The target was D-aminoacyl-tRNA deacylase from Acaryochloris marina.

Target sequence: MRIILQRVNESRVEVAGQIIGRIEKGLNLLVGITPSDTDQEVAWMARKCLELRIFPDQSGKLSQSVQDIEGGLLVISQFTLYGDCRKGRRPSFDKAAPGAMAEQIYEQFVTKLRASGLQVETGQFGAMMNVYIENDGPVTLILEREAESER

Starting minibinder sequence: GKQLRATAKYEYEDEDGTEMLVIFKFESVEEREANAEEAEDMAKKLEKKYGVDIKVEFKGNKIIVRIKGKNADNVEDAVDELILAVIQKFLSLQ

Here is the predicted structure of the unmutated complex.
């Protein structure tokens, strides 16, 4: 499972010219799912996104989580996070989960985030989306965890 | 504007411990150098605080950090504090 985590002043997603998800201050999460992802990877990722203390306190010290500030989460499925360009200019997506499997695991992830009681906004899985991100920093975190190989 | 990319990767967990990889990617070698002392000083602090082994390597515009320890929670806490310290230093230089 891979997540691009961005601290935002605001973020939104549009489908066919319509805003279908919007947050103010919080986190934008681009989520990539691989076939080996289990509840363990999903739970670990959700906990990391909720607990990482990347928001400043009154002194400017990074000490507060998105939960501490009661921020929003915009959660966007992004299969291209498993894009592999090492073999030339054409990306390979062989490590990305198939659509139905990816959607199921993505929805499990969204459910874990919603259990926090925070505002959780989503895109439309499999749709052509325009995502608008005001990165606060800019600082980008990439979180990666995969299940142990069966091989 | 100047950008920092931090990657935190869970490498493995076995009977001998847990290892995580942290990669800080800066836009230039100069920016990496401006943050190098903070990363090294924090790594030494975190080794003592959490009882973990930390190896810091410099490679072009990157700081590459491996954190290993027997207690997975201590490894993860060390990773989190390292990331926050480097981000905070980077932002202070903007």
């Amino acid at each position: 499972m891979r997540i691009i985590l961005q601290r935002v002043n605001e973020s939104r997603v549009e489908v066919a010219g319509q805003i279908i998800g919007r947050i103010e201050k919080g986190l934008n999460l681009l989520v990539g799912i691989t076939p080996s992802d289990t509840d363990q990877e999903v739970a670990w990722m959700a906990r990391k996104c909720l607990e990482l203390r990347i928001f400043p306190d009154q002194s400017g010290k990074l000490s507060q989580s998105v939960q501490d500030i009661e921020g929003g989460l915009l959660v966007i499925s992004q299969f291209t996070l498993y894009g592999d360009c090492r073999k030339g200019r054409r990306p390979s997506f062989d490590k990305a989960a198939p659509g139905a499997m990816a959607e199921q695991i993505y929805e499990q992830f969204v459910t874990k985030l919603r259990a926090s009681g925070l505002q959780v906004e989503t895109g439309q899985f499999g749709a052509m989306m325009n995502v608008y991100i005001e990165n606060d920093g800019p600082v980008t975190l990439i979180l990666e965890r995969e299940a142990e190989s069966e091989r | 504007g100047k950008q920092l990319r931090a990657t935190a990767k869970y490498e493995y967990e076995d009977e001998d411990g847990t290892e995580m990889l942290v990669i800080f990617k800066f836009e230039s070698v100069e920016e990496r150098e401006a943050n190098a002392e903070e990363a090294e000083d924090m790594a030494k602090k975190l080794e003592k605080k959490y009882g973990v082994d930390i190896k810091v390597e410099f490679k072009g515009n990157k700081i590459i950090v491996r954190i290993k320890g027997k207690n997975a929670d201590n490894v993860e806490d060390a990773v989190d504090e390292l990331i926050l310290a480097v981000i905070q230093k980077f932002l202070s230089l903007q």

All structures and effects on binding described here were computed, and experiments would be needed to confirm them.

## Step 1: Position 84

L84->E left the ranking about the same and was not kept. In the binder's second helix, leucine had rested against target R53, I54 and L62. In a different pose, glutamate touched target L52 and formed a salt bridge with R53 and a hydrogen bond to its backbone, so polar gains may have offset hydrophobic losses.

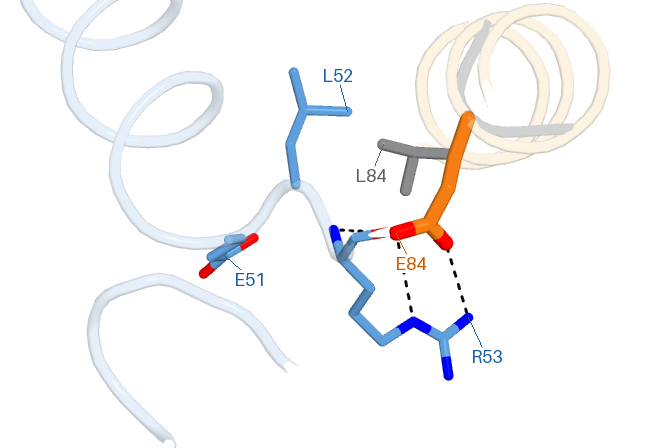
L84->E near target E51, L52 and R53, with the old binder overlaid on the new pose (old side chain gray, new orange, target residues blue). Throughout, dashed lines are the polar contacts of just the one model drawn; some don't hold up in repeat predictions, and the text doesn't count them.

## Step 2: Positions 6, 7 and 90

With A6->M + T7->D + F90->L, the design ranked far worse. In the binder's first strand, A6 had made backbone hydrogen bonds with target T140 and I142, and T7 had leaned on I142. Helical F90 had only grazed target P138. The variant could not be placed reliably, so crowding or a charge beside I142 remained only possible causes.

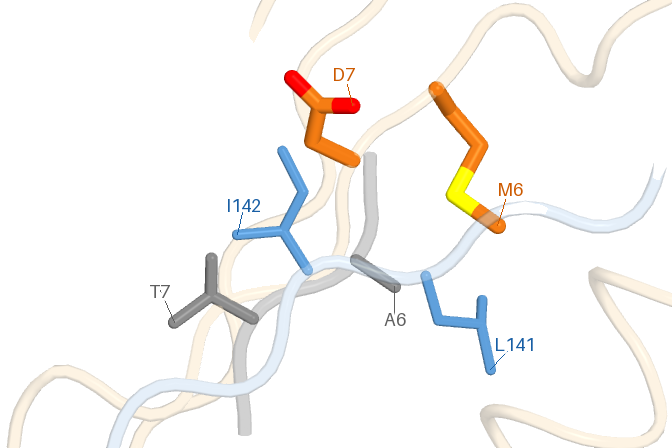
A6->M + T7->D near target L141 and I142, with the old binder overlaid on the new pose.

## Step 3: Position 9

K9->Y weakened the modelled interaction. The strand lysine had lain against target E144, whereas tyrosine met E146 and S149 in a different pose. A positive side chain may have suited the acidic neighbor better.

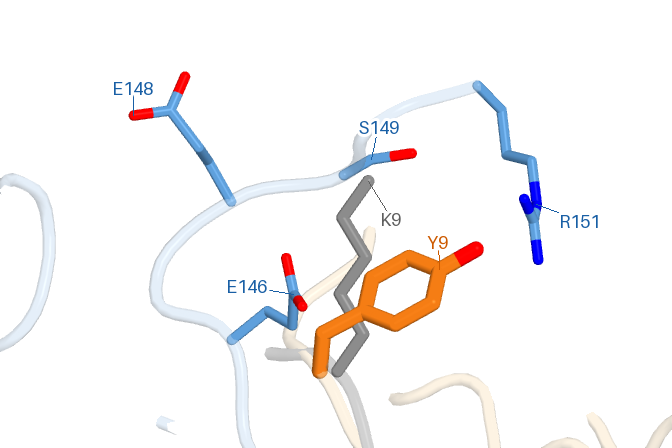
K9->Y near target E146, E148, S149 and R151, with the old binder overlaid on the new pose.

## Step 4: Positions 6 and 10

After A6->V + Y10->V, the modelled interface deteriorated sharply. Binder V6 kept its backbone bond to target I142 but lost that to T140, while V10 retained the tyrosine's partners and added a backbone bond to E146. As the pose shifted, binder M20 left target W44, and binder E76 lost its hydrogen bond to W44 and salt bridge with R47. These indirect losses may explain the decline.

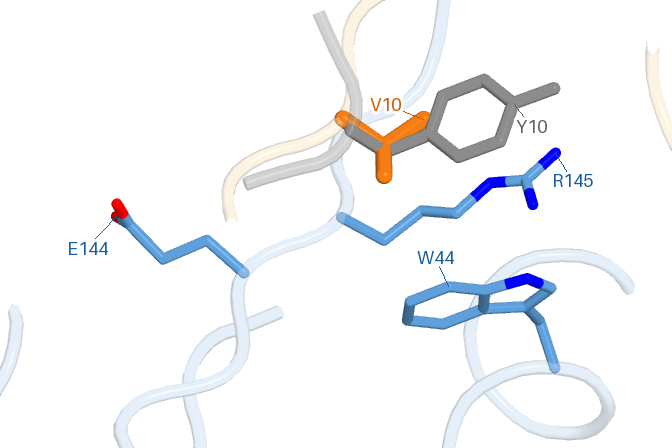
Y10->V beside target W44, E144 and R145.

## Step 5: Positions 8, 13 and 90

A8->Q + E13->H + F90->L ranked far worse. Binder A8 had paired with the backbone of target I142 and E144, while E13 and F90 had made only marginal contact. A longer polar side chain may have disturbed the pairing, but no dependable pose emerged to support this.

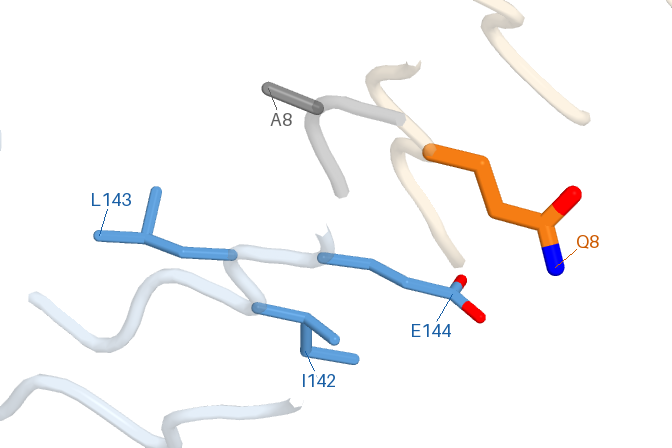
A8->Q beside target I142, L143 and E144.

## Step 6: Positions 5, 10 and 84

R5->I + Y10->V + L84->E improved the modelled interface and replaced the start as the best design so far. Binder I5 only brushed target I142, where arginine had packed. V10 preserved contact with target W44, E144 and R145, and E84 formed a salt bridge with target R53. In the shifted pose, binder Y12 gained hydrogen bonds to target E41 and R145. Since L84->E alone had been neutral and Y10->V had belonged to a poor variant, the benefit could not be assigned to one substitution.

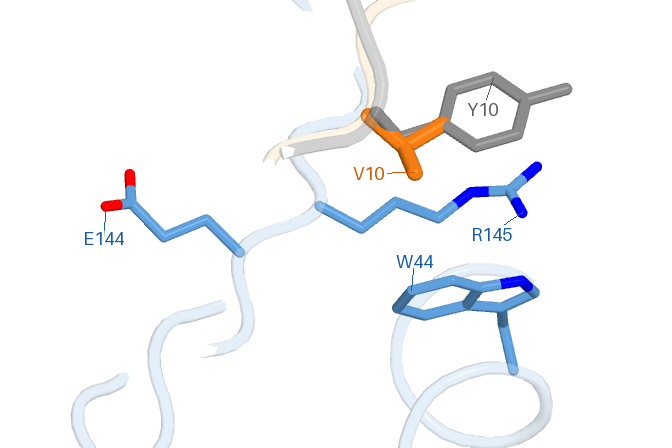
Y10->V with target W44, E144 and R145.

## Step 7: Positions 7 and 8

T7->V + A8->V ranked about level with the best design so far and was not retained. Binder V7 lay against target I142, as the similarly shaped threonine had. V8 added hydrophobic contact with target L143, perhaps offset by losses elsewhere, including that between binder L91 and target V139.

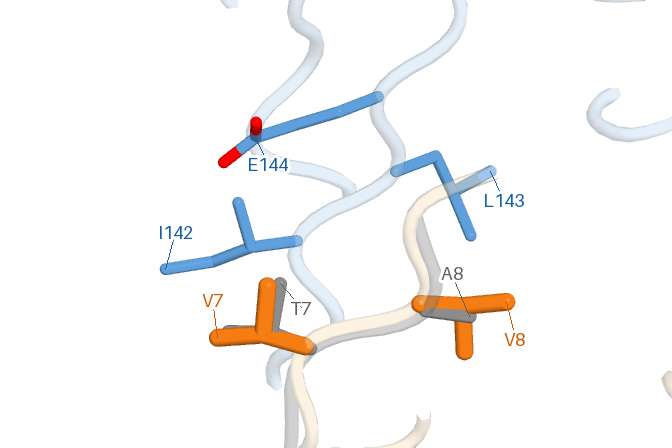
T7->V + A8->V beside target I142, L143 and E144.

## Step 8: Positions 6, 7 and 8

A6->P + T7->V + A8->V made the modelled interaction much weaker, and no reliable pose was found. The variant differed from the previous one only by proline, which isolated its effect. Proline lacks an amide hydrogen and restricts the backbone, so it probably disrupted the pairing of binder position 6 with target T140 and I142.

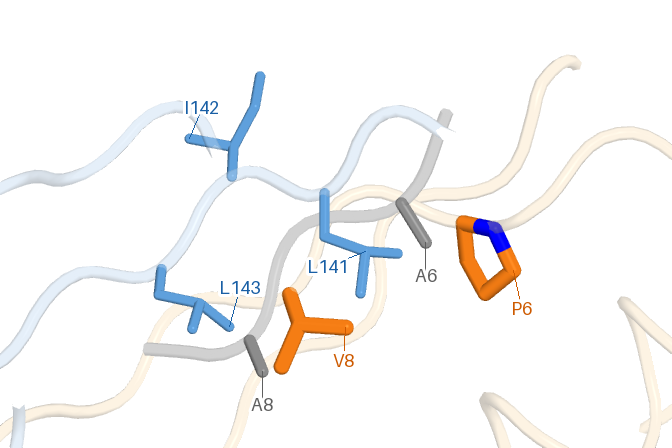
A6->P + A8->V beside target L141, I142 and L143.

## Step 9: Positions 6 and 8

A6->V + A8->V ranked slightly better and was carried forward. Binder V8 again reached target L143, while V6 lost the backbone bond to T140. Binder I5 settled against target T140 and I142, and Y12 lost its bonds to E41 and R145. Added hydrophobic packing may have narrowly outweighed the losses. Valines at 6 and 10 had fared badly in step 4, suggesting that their effect depended on the surrounding sequence.

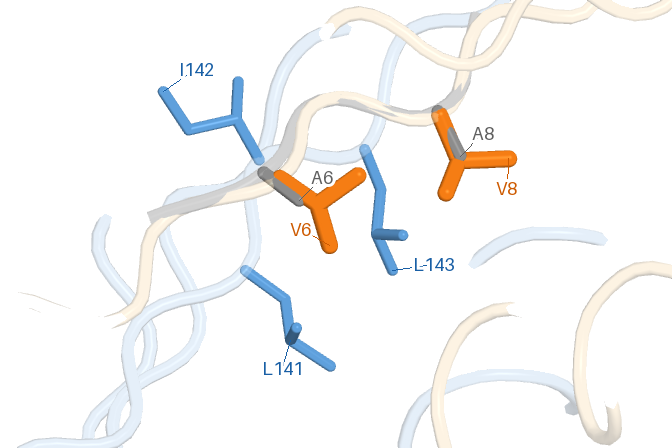
A6->V + A8->V beside target L141, I142 and L143.

## Step 10: Positions 8 and 84

With V8->F + E84->L, the modelled interface deteriorated greatly. Binder F8 reached target W44 and L52 as well as L143, while L84 still touched target R53 but gave up the salt bridge and hydrogen bond. The ring may have been too bulky despite its extra contacts, or the polar bonds may have mattered more here than in step 1.

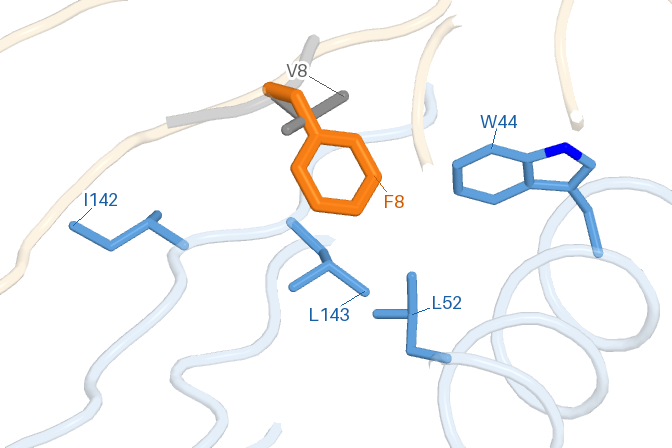
V8->F among target W44, L52, I142 and L143.

## Step 11: Position 25

K25->E made no appreciable difference to the ranking and was set aside. Neither side chain at this site in the binder's second strand touched the target consistently, which probably explains why the charge reversal was tolerated.

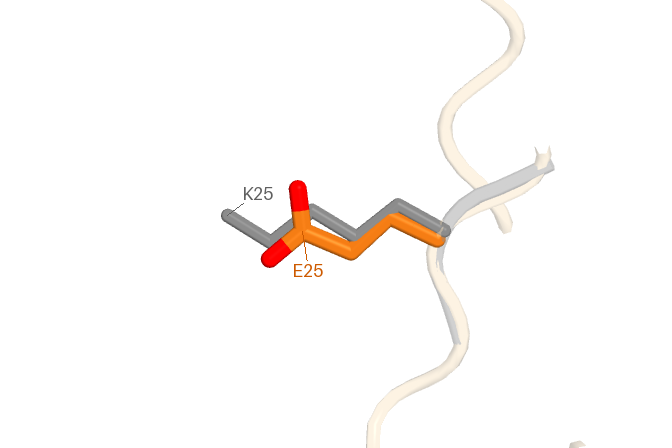
K25->E, with no target residue near enough to be drawn.

## Step 12: Position 12

Y12->K strengthened the modelled interaction, giving the best design so far. The tyrosine had no lasting contact by this stage, and lysine only skimmed target E148. The pose shifted, however, and binder V6 regained the backbone bond to target T140, which binder L4 lost, and packed against L141. A positive charge may have suited the nearby acidic residues, although the lysine's own contacts hardly explained the gain.

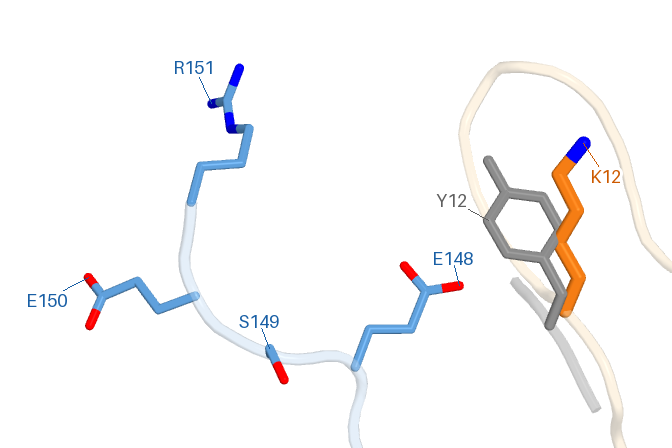
Y12->K near target E148, S149, E150 and R151.

## Step 13: Positions 3 and 6

Q3->P + V6->L left the ranking essentially unchanged and was not adopted. Proline in the binder's opening loop loosened contact with target P138. Binder L6 kept the backbone bond to target I142 but lost T140 and L141. A new backbone bond between binder V10 and target E146 may have helped compensate.

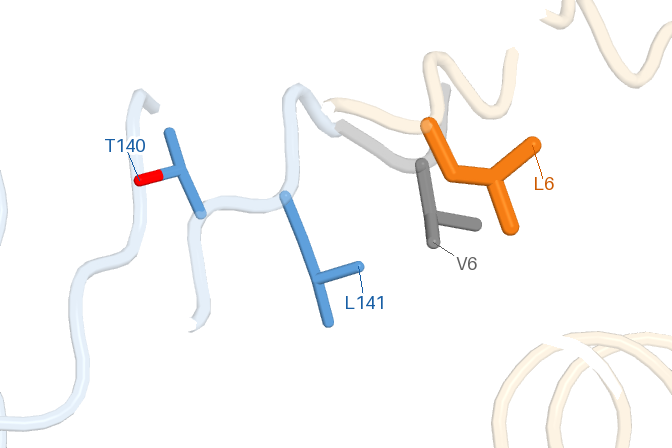
V6->L beside target T140 and L141.

## Step 14: Positions 13 and 14

The design carrying E13->L + D14->N ranked worse. Binder N14 removed a like-charge approach to target E148, but L13 exchanged the salt bridge with target R145 for a backbone hydrogen bond to R151, and the pose moved. That bridge had also vanished in step 13 without penalty, so its loss was at most a partial explanation.

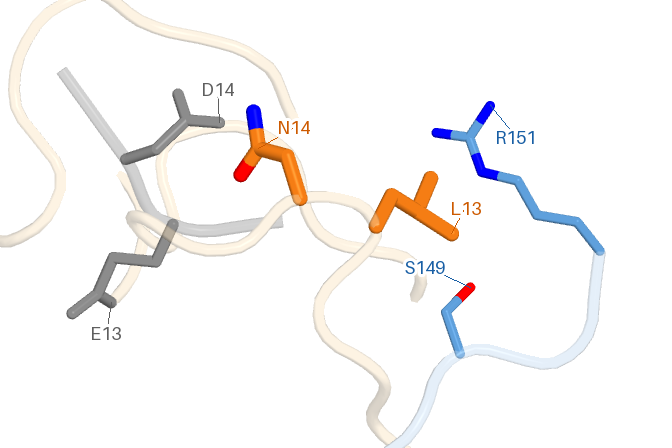
E13->L + D14->N near target S149 and R151, with the old binder overlaid on the new pose.

## Step 15: Positions 1, 8 and 88

After G1->Y + V8->E + Q88->D, the modelled interaction became far weaker. Binder Y1 scarcely reached the target, and D88 kept the glutamine's contacts with target L62. Binder E8 gained a salt bridge with target K48 but placed a charge against W44 and L143, while binder E76 lost its own bridge to K48. Partial burial of that charge was a plausible cause, though it was not tested alone.

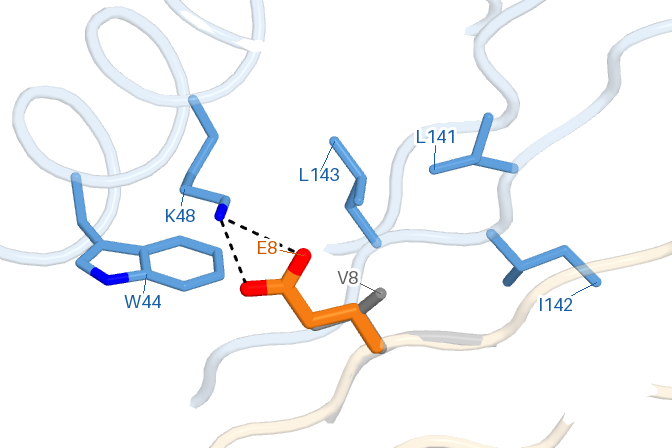
V8->E among target W44, K48, L141, I142 and L143.

## The resulting design

The best design overall came from step 12. It carried R5->I + A6->V + A8->V + Y10->V + Y12->K + L84->E, ranked far better than the start and had a confidently predicted interface.

Final sequence: GKQLIVTVKVEKEDEDGTEMLVIFKFESVEEREANAEEAEDMAKKLEKKYGVDIKVEFKGNKIIVRIKGKNADNVEDAVDELIEAVIQKFLSLQ

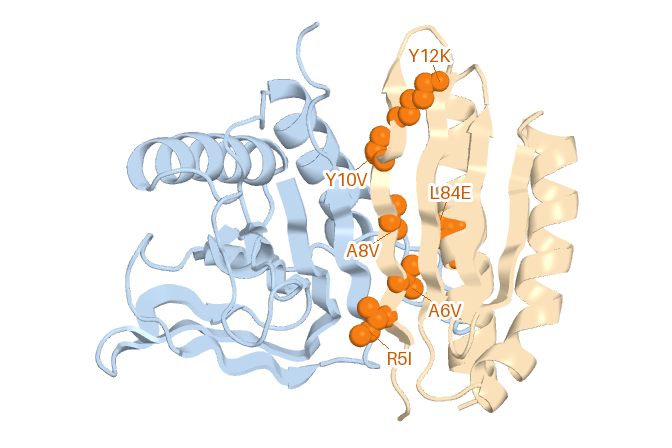
The final complex, with the target pale blue, the binder pale orange and side chains that differ from the start as orange spheres.

The predictions favored a binder strand whose positions 6, 8 and 10 paired with the backbone of target T140, I142 and E144. Valine served at all three, meeting target L141, L143 and W44 respectively, although these substitutions were only tested in combinations. Lysine was preferred to tyrosine at binder positions 9 and 12, near the target's acidic residues.

The binder's second helix supplied most of the remaining interface. Acidic E76, D80 and E84 faced target R47, K48 and R53, hydrophobic I87 and L91 covered target L62 and V139, and Q88 bonded to the L62 backbone. Of these, only position 84 was varied alone, and leucine then did about as well as glutamate.

The predictions argued most clearly against proline at binder position 6. Less certainly, because other substitutions accompanied them, they disfavored bulky, polar or charged side chains at position 8 and removal of the acidic pair at 13 and 14.